# Minibinder mutants against an archaeal DUF86 protein

A glutamate projects from a helix of the target, an archaeal DUF86 domain-containing protein, and meets both charged and nonpolar side chains of an 87-residue minibinder. The binder lays its fourth helix across this site, with its first helix alongside. All structures and binding outcomes described here come from computation, not from measurement.

Target sequence: MDLVDKSRIEDKLANLENQLKSLQEKQSIPMGEYQKEGDLQAVVERRLQNSIQACIDIGMHIITEEGSRKPESYADIFTILEEMEVLDTELSNKLKEKAGFRNVLAHEYAQIMNDKVYKHLQDLETFKKFAESISNRFL

Starting binder sequence: MDDFSDILRMFRDMPGLRAAKRYIANAERLLMAGGQVDEEERVRSMRRNMRGAIAFLERYLAEHGGELSEDEARRIRVGIILLRLFA

Structure prediction before any mutation:
């Protein structure tokens, strides 16, 4: 079904790429240095939140255009994409974990655990696989 | 593996992109050539081919974009996005 607005998906993928490029430049910073630099922490947190949101927005757009069932949560978006065979189970589960993490980032300034953020900084492959899966199926 | 193959598939019916397809195929072969003696050089060569593909595709859009259908132009732009993600 090619009724999906491909231009809108492309724009969201370009935004995701911009966020990931910024994050990728920071992956080599050692955890000890990362934990000492509040400005760096804030940038990484924002970029991760934006990256996860881009995946959520792409998924919601696809679900709406395909007329699939209404998701009950951000994590459910990725379950629906798995049901549609856009994502395999492993990729879906990793994205659902990131949706949960995004909710923490959006709500909790003082209680963000830097080691958890740093671990997500080291896993950009999940986002890259999502972009590829979306491109392969819809673009 | 799947990444480069998908990009090559997107470009399959676009003969003007032959140079870019060659860069991408070279990158794919280098990715698949595990067990080579000089692993750092293998990765550098793979990334050089990916940058070559990106540079060619960007020039192609600049020079021939007005001659491309909307679908063709989108496929080139998405290919660039994917290559940048994996470079």

That glutamate is the target's Glu10. All mutations are in the binder, and each mutant is compared with the reference, meaning the best design up to that point. The starting binder is the first reference.

## 1. R77L

The binder's Arg77, in helix 4, lies against the target's Glu10 and forms a salt bridge with it. With leucine in its place, the mutant underperforms the reference in silico by a wide margin. No reliable binding pose emerges, probably because leucine offers the carboxylate neither a charge nor a hydrogen bond.

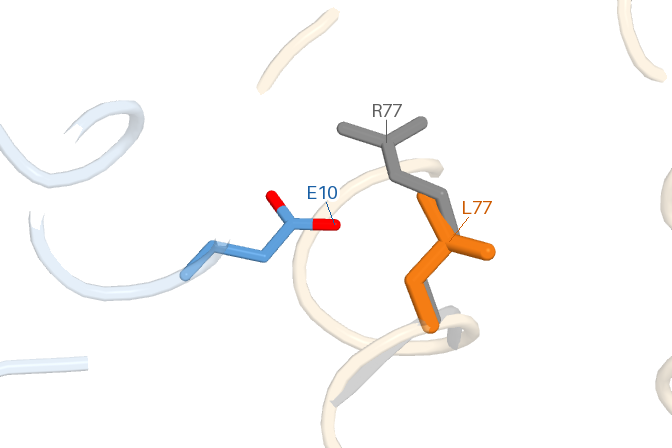
R77L near target Glu10, with the mutant laid onto the reference pose; close-ups show the old side chain in gray, the new one in orange and target residues in blue. Only one of the repeated predictions is pictured each time, with dashes for its possible hydrogen bonds; the text counts only contacts that most of the models share.

## 2. D6V

Asp6, in binder helix 1, touches the target's Glu132, putting like charges close together. The valine mutant outperforms in silico and becomes the reference. Val6 keeps the contact with Glu132 and also meets the target's Asn136. The likely benefit is that a small nonpolar side chain covers this spot without repulsion.

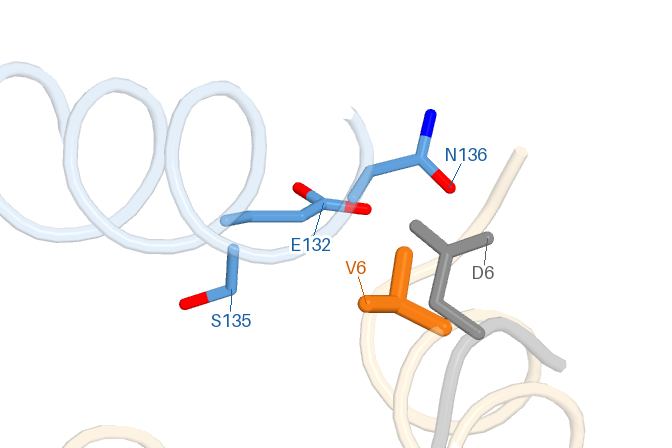
D6V with target residues Glu132, Ser135 and Asn136.

## 3. D2N

Asp2, in the binder's N-terminal loop, only grazes the target's Glu132. Changing it to asparagine leaves the mutant level with the reference in silico, so Asp2 stays. Asn2 brushes the target's Glu125 and Glu132, while Glu132 trades contact with binder Val6 for binder Phe86. This charge may be too peripheral to matter.

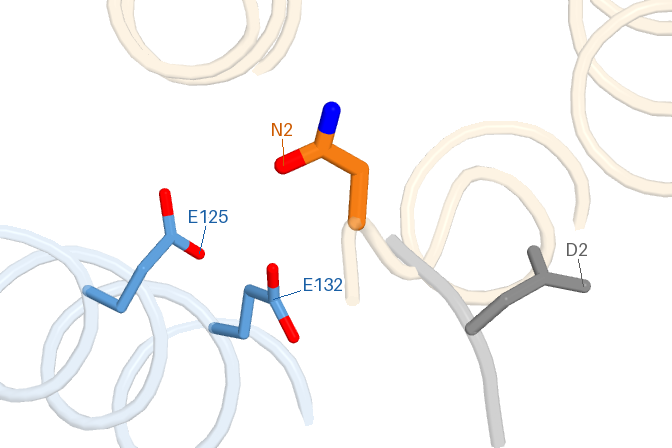
D2N with target Glu125 and Glu132, the old binder laid onto the new pose.

## 4. A87T

Threonine replaces the binder's C-terminal Ala87, a loop residue just within reach of the target's Gln24. In silico the two designs perform alike, and the mutation is not kept. Thr87 makes the same marginal contact, so its hydroxyl apparently finds nothing useful to do.

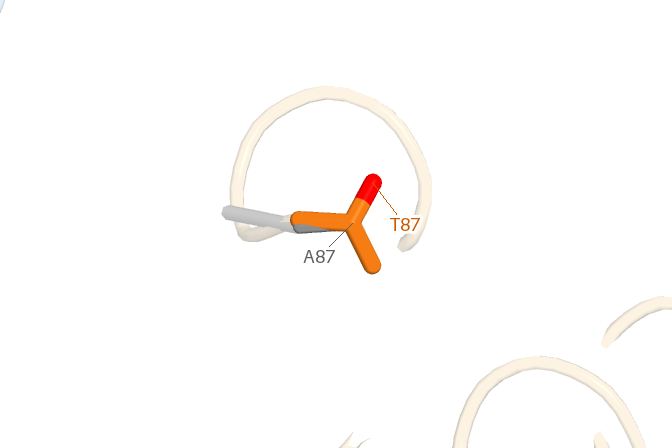
A87T, with no target residue close enough to be drawn.

## 5. R77N

Here the binder's Arg77, the salt-bridge partner of the target's Glu10, becomes asparagine. The mutant underperforms heavily in silico and cannot be placed on the target with confidence. Asparagine can donate hydrogen bonds but is short and neutral, which suggests that polarity alone is not enough.

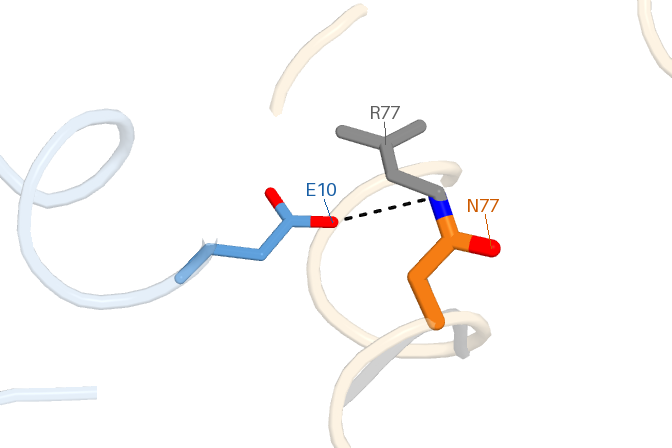
R77N beside target Glu10.

## 6. D3Y

Asp3, in binder helix 1, makes a backbone hydrogen bond to the target's Glu132 while holding its own negative charge nearby. A tyrosine here roughly matches the reference in silico and is not carried forward. Tyr3 rests against the target's Lys128 and Glu132 and hydrogen-bonds to the Lys128 backbone, and binder Asp2 gains a backbone hydrogen bond to Glu132. These added contacts do not explain the flat result.

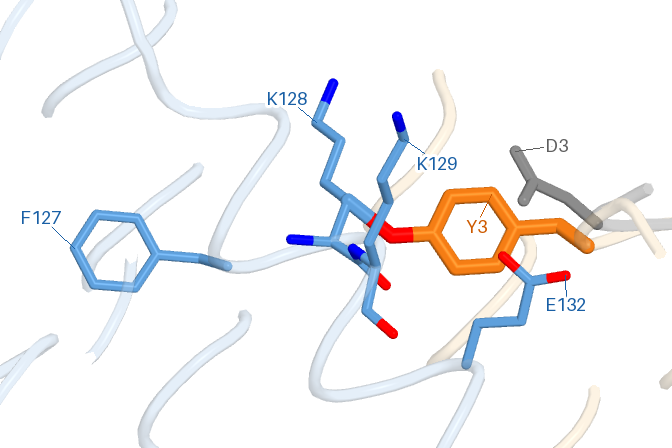
D3Y with target residues Phe127, Lys128, Lys129 and Glu132.

## 7. D3L

The same Asp3, with its backbone bond and like charge at the target's Glu132, changes to leucine. Performance in silico is essentially unchanged, and Asp3 remains. Leu3 preserves the backbone bond. Binder Leu82 and Phe86 gain contacts with the target's Ser135 and Lys128, respectively, while Val6 loses Glu132. Removing the charge at position 3 seems insufficient in itself.

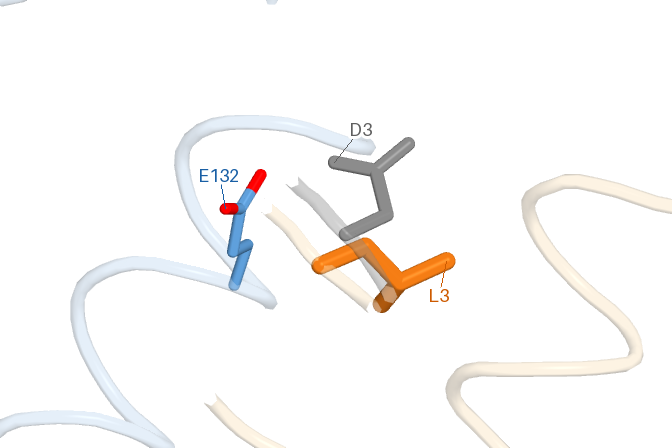
D3L beside target Glu132.

## 8. V6E

Glutamate replaces the binder's Val6, which sits against the target's Glu132 and Asn136. This mutant underperforms in silico, so valine stays. Glu6 keeps only the Asn136 contact, and in helix 4, Ile81 loses the target's Leu13 and Leu82 loses its Ala131. Both acids fare worse than valine here, pointing to repulsion from Glu132.

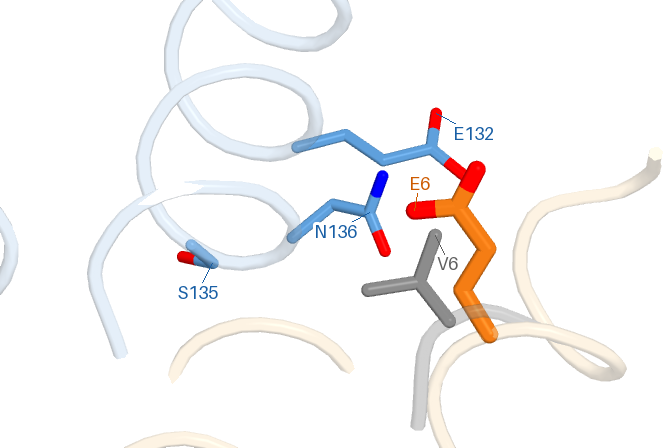
V6E with target residues Glu132, Ser135 and Asn136.

## 9. F86I

Phe86, at the end of binder helix 4, lightly contacts the target's Lys128 and Glu132. Its isoleucine mutant is on a par with the reference in silico and is set aside. Ile86 skims only Lys128, and binder Asp3 comes near another acid, the target's Glu125. The aromatic ring appears to contribute little in this setting.

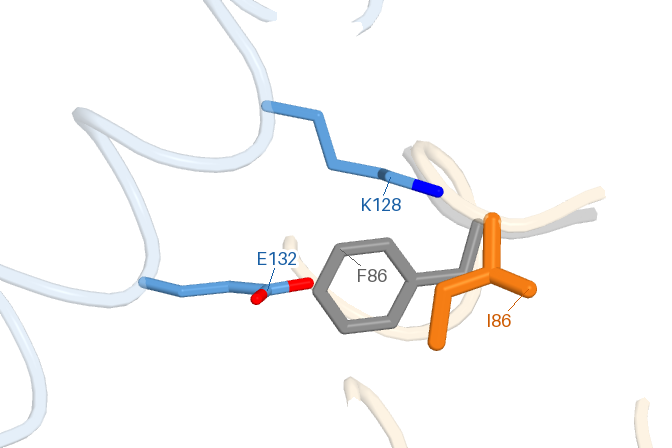
F86I with target Lys128 and Glu132.

## 10. R84Y

Arg84, in binder helix 4, lies along the target's Glu17. Swapping it for tyrosine makes the design underperform sharply in silico, with no dependable pose. Although Arg84 has no modelled salt bridge, its positive charge and flexibility plausibly suit Glu17 better than a rigid, neutral ring does.

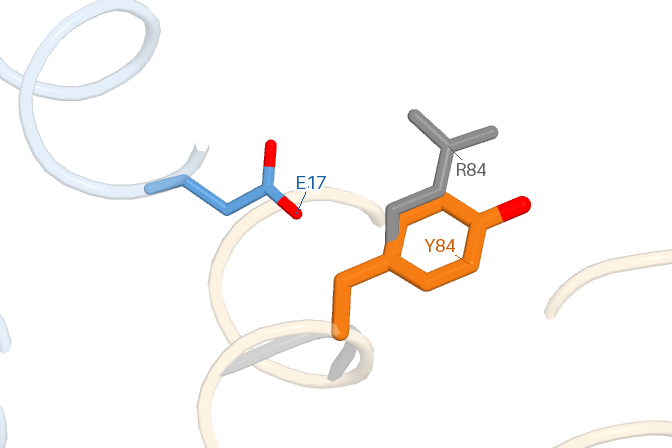
R84Y near target Glu17, with the mutant laid onto the reference pose.

## 11. R84M

Methionine now takes the place of the binder's Arg84 next to the target's Glu17. In silico the mutant greatly underperforms, and its position on the target is uncertain. Methionine is long and flexible too, so the loss probably reflects the missing charged, hydrogen-bonding tip.

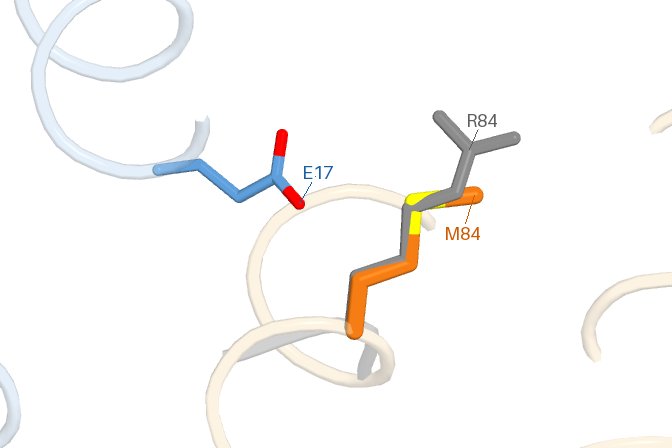
R84M near target Glu17, with the mutant superimposed on the reference pose.

## 12. R84H

This mutation puts histidine where the binder's Arg84 meets the target's Glu17. It underperforms in silico, though less severely than tyrosine or methionine, and Arg84 is retained. His84 still touches Glu17. Its polar ring may partly stand in for arginine, but it is shorter and mostly uncharged at neutral pH.

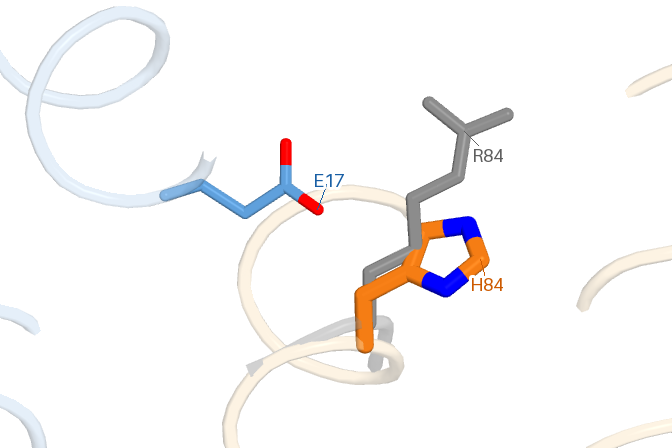
R84H beside target Glu17.

## 13. A87L

The binder's terminal Ala87, in faint contact with the target's Gln24, becomes leucine. The mutant outperforms in silico, and the reference now carries D6V and A87L.

Leu87 itself still hardly reaches Gln24. Elsewhere, binder Met10, Leu82 and Phe86 gain contacts with the target's Leu139, Ser135 and Lys128, respectively, and the charge of binder Asp3 no longer sits close to Glu132. The effect looks indirect: leucine may steady the end of the helix or shift its seating in a way that threonine does not.

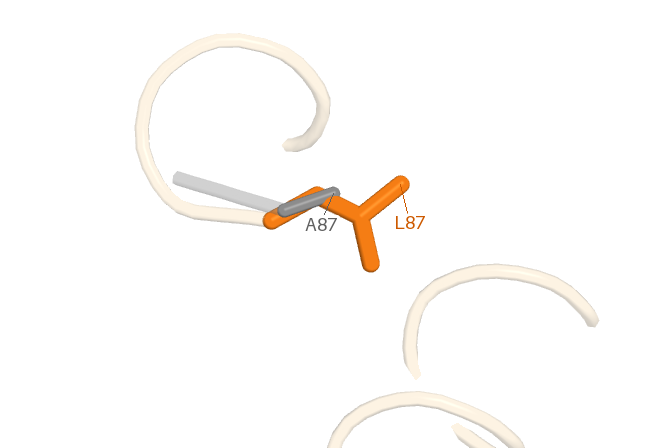
A87L, with no target residue near enough to appear.

## 14. R77K

Lysine replaces the binder's Arg77 at its salt bridge with the target's Glu10. The result underperforms in silico, and arginine stays. Lys77 touches Glu10, but the salt bridge is gone. Given the larger losses with leucine and asparagine, positive charge seems to help, while arginine's reach and flat guanidinium group probably complete the pairing.

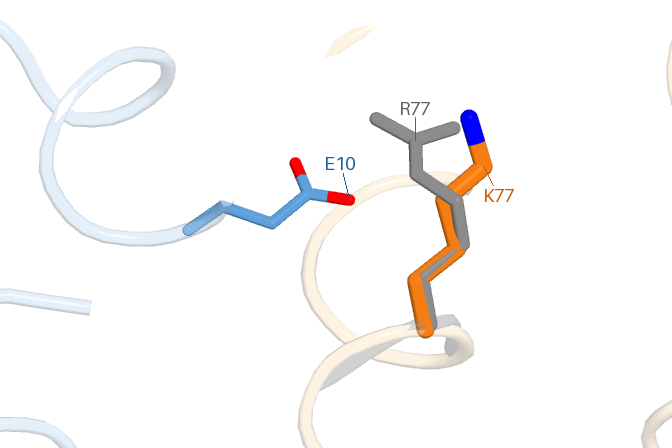
R77K beside target Glu10.

## 15. L85M

Leu85, in binder helix 4, contacts the target's Glu17 and Leu20 and makes a backbone hydrogen bond to its Lys128. Methionine at this position outperforms in silico, so L85M joins the reference.

Met85 keeps those interactions and also settles against the target's Leu16, Lys128 and Ala131, although binder Leu82 loses Ser135. The longer, unbranched side chain likely fits further into this largely nonpolar patch than leucine can.

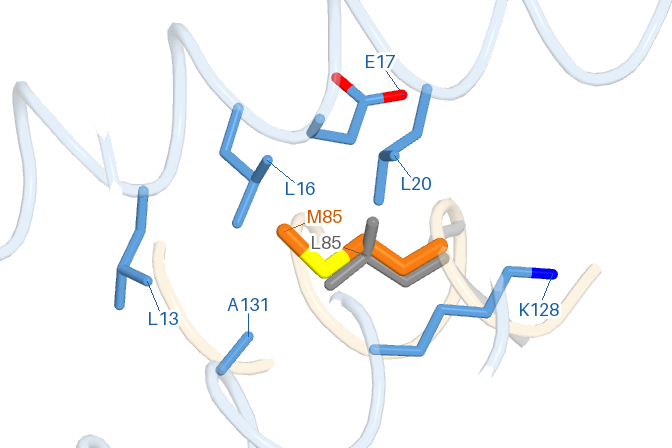
L85M among target residues Leu13, Leu16, Glu17, Leu20, Lys128 and Ala131.

## 16. I81Y

Ile81, in binder helix 4, nestles against the target's Leu13, Ala14 and Glu17. With tyrosine there, the design underperforms by a large margin in silico and yields no trustworthy complex. Binder and target probably approach too closely at the small Ala14 to admit an aromatic ring.

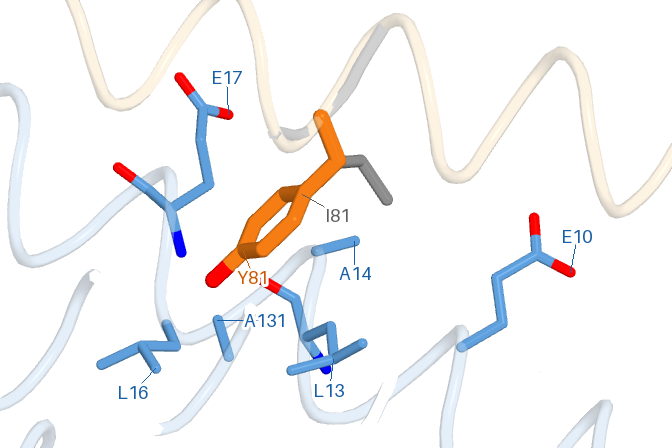
I81Y laid onto the reference pose, with target Glu10, Leu13, Ala14, Leu16, Glu17 and Ala131.

## 17. V78Q

Glutamine is substituted for Val78 of binder helix 4, which touches the target's Glu10 and Leu139. The mutant strongly underperforms in silico, leaving the binding mode unresolved. A longer, polar side chain may crowd this spot and bury an amide beside Leu139, which offers it a nonpolar surface.

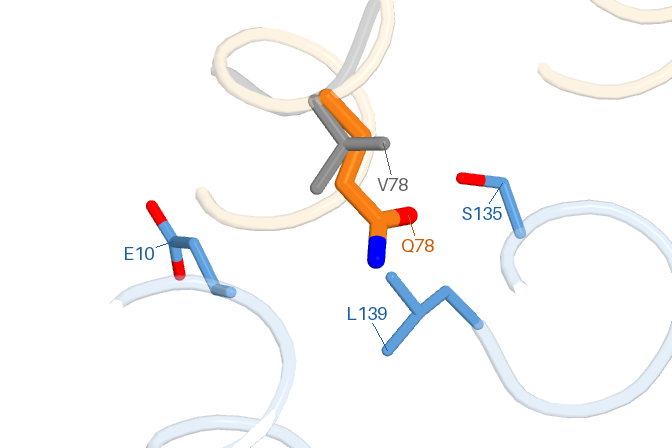
V78Q laid onto the reference pose, with target Glu10, Ser135 and Leu139.

## 18. D3P

In the current reference, Asp3 at the start of binder helix 1 has only a glancing contact with the target's Glu132. The proline mutant outperforms in silico and is carried forward.

Pro3 touches Glu132 just as lightly, but its neighbours rearrange. Binder Met1 gives up a backbone hydrogen bond to the target's Glu125 and lies against Glu132 and Asn136, while Asp2 gains a backbone bond to Glu132. Binder Val6 loses Glu132, and Met10 loses Leu139. Since tyrosine and leucine make no difference on an earlier reference, proline's constrained backbone, well suited to the start of a helix, is a likelier cause than charge removal.

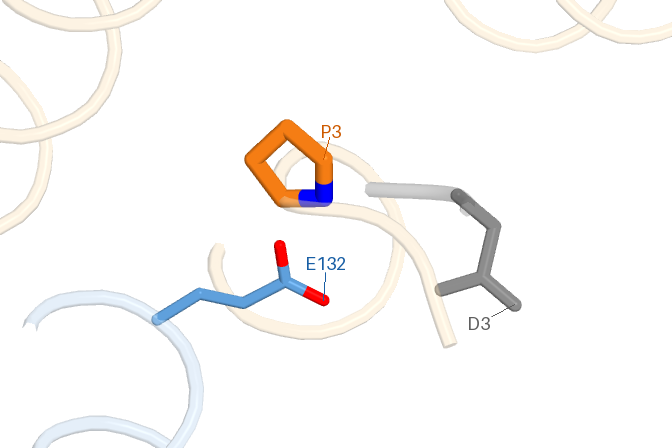
D3P near target Glu132, with the old binder laid onto the new pose.

## 19. R74E

Arg74, in binder helix 4, rests against the target's Lys6 and Glu10. Reversing its charge with glutamate gives a mutant that underperforms severely in silico, and Arg74 is kept. No convincing pose is found. Repulsion from Glu10 probably outweighs any attraction to Lys6, though the loss of arginine's long side chain may also count.

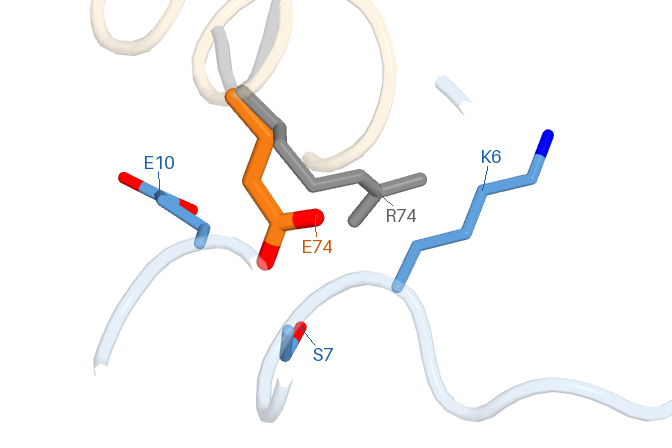
R74E laid onto the reference pose, with target Lys6, Ser7 and Glu10.

## The resulting design and the target's preferences

The best design combines D3P, D6V, L85M and A87L. It far outperforms the starting binder in silico, and its interface is predicted with confidence.

Final binder sequence: MDPFSVILRMFRDMPGLRAAKRYIANAERLLMAGGQVDEEERVRSMRRNMRGAIAFLERYLAEHGGELSEDEARRIRVGIILLRMFL

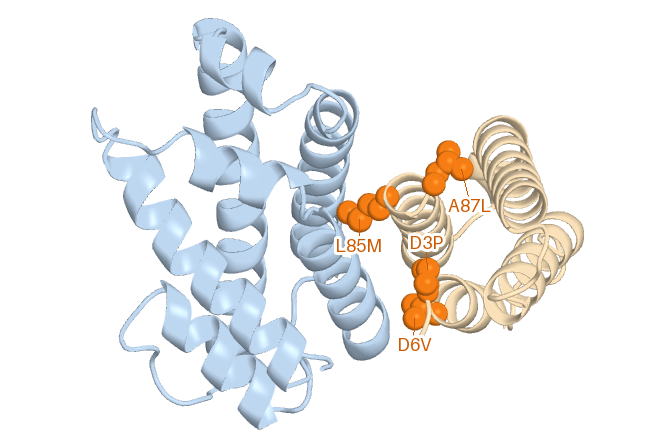
The whole final complex, with the target in pale blue, the binder in pale orange and the side chains that differ from the start as orange spheres.

The predictions favor an interface carried by binder helix 4, with arginines facing the target's acids: Arg74 and Arg77 at Glu10, and Arg84 at Glu17. Among these they favor compact nonpolar side chains, with Val78 against the target's Leu139 and Ile81 against its Leu13 and Ala14. Position 85 does better with a flexible methionine that reaches the target's Leu16, Leu20 and Ala131.

At the edges, the predictions favor a small nonpolar residue at binder position 6, near the target's Glu132 and Asn136. Proline at position 3 and leucine at position 87 seem to help indirectly, while positions 2 and 86 tolerate the substitutions tried.

For predicted binding, the changes to avoid are an acid at binder position 6 or 74, a long polar side chain at 78, a bulky ring at 81, and replacement of Arg77 or Arg84, even by lysine at the former or histidine at the latter.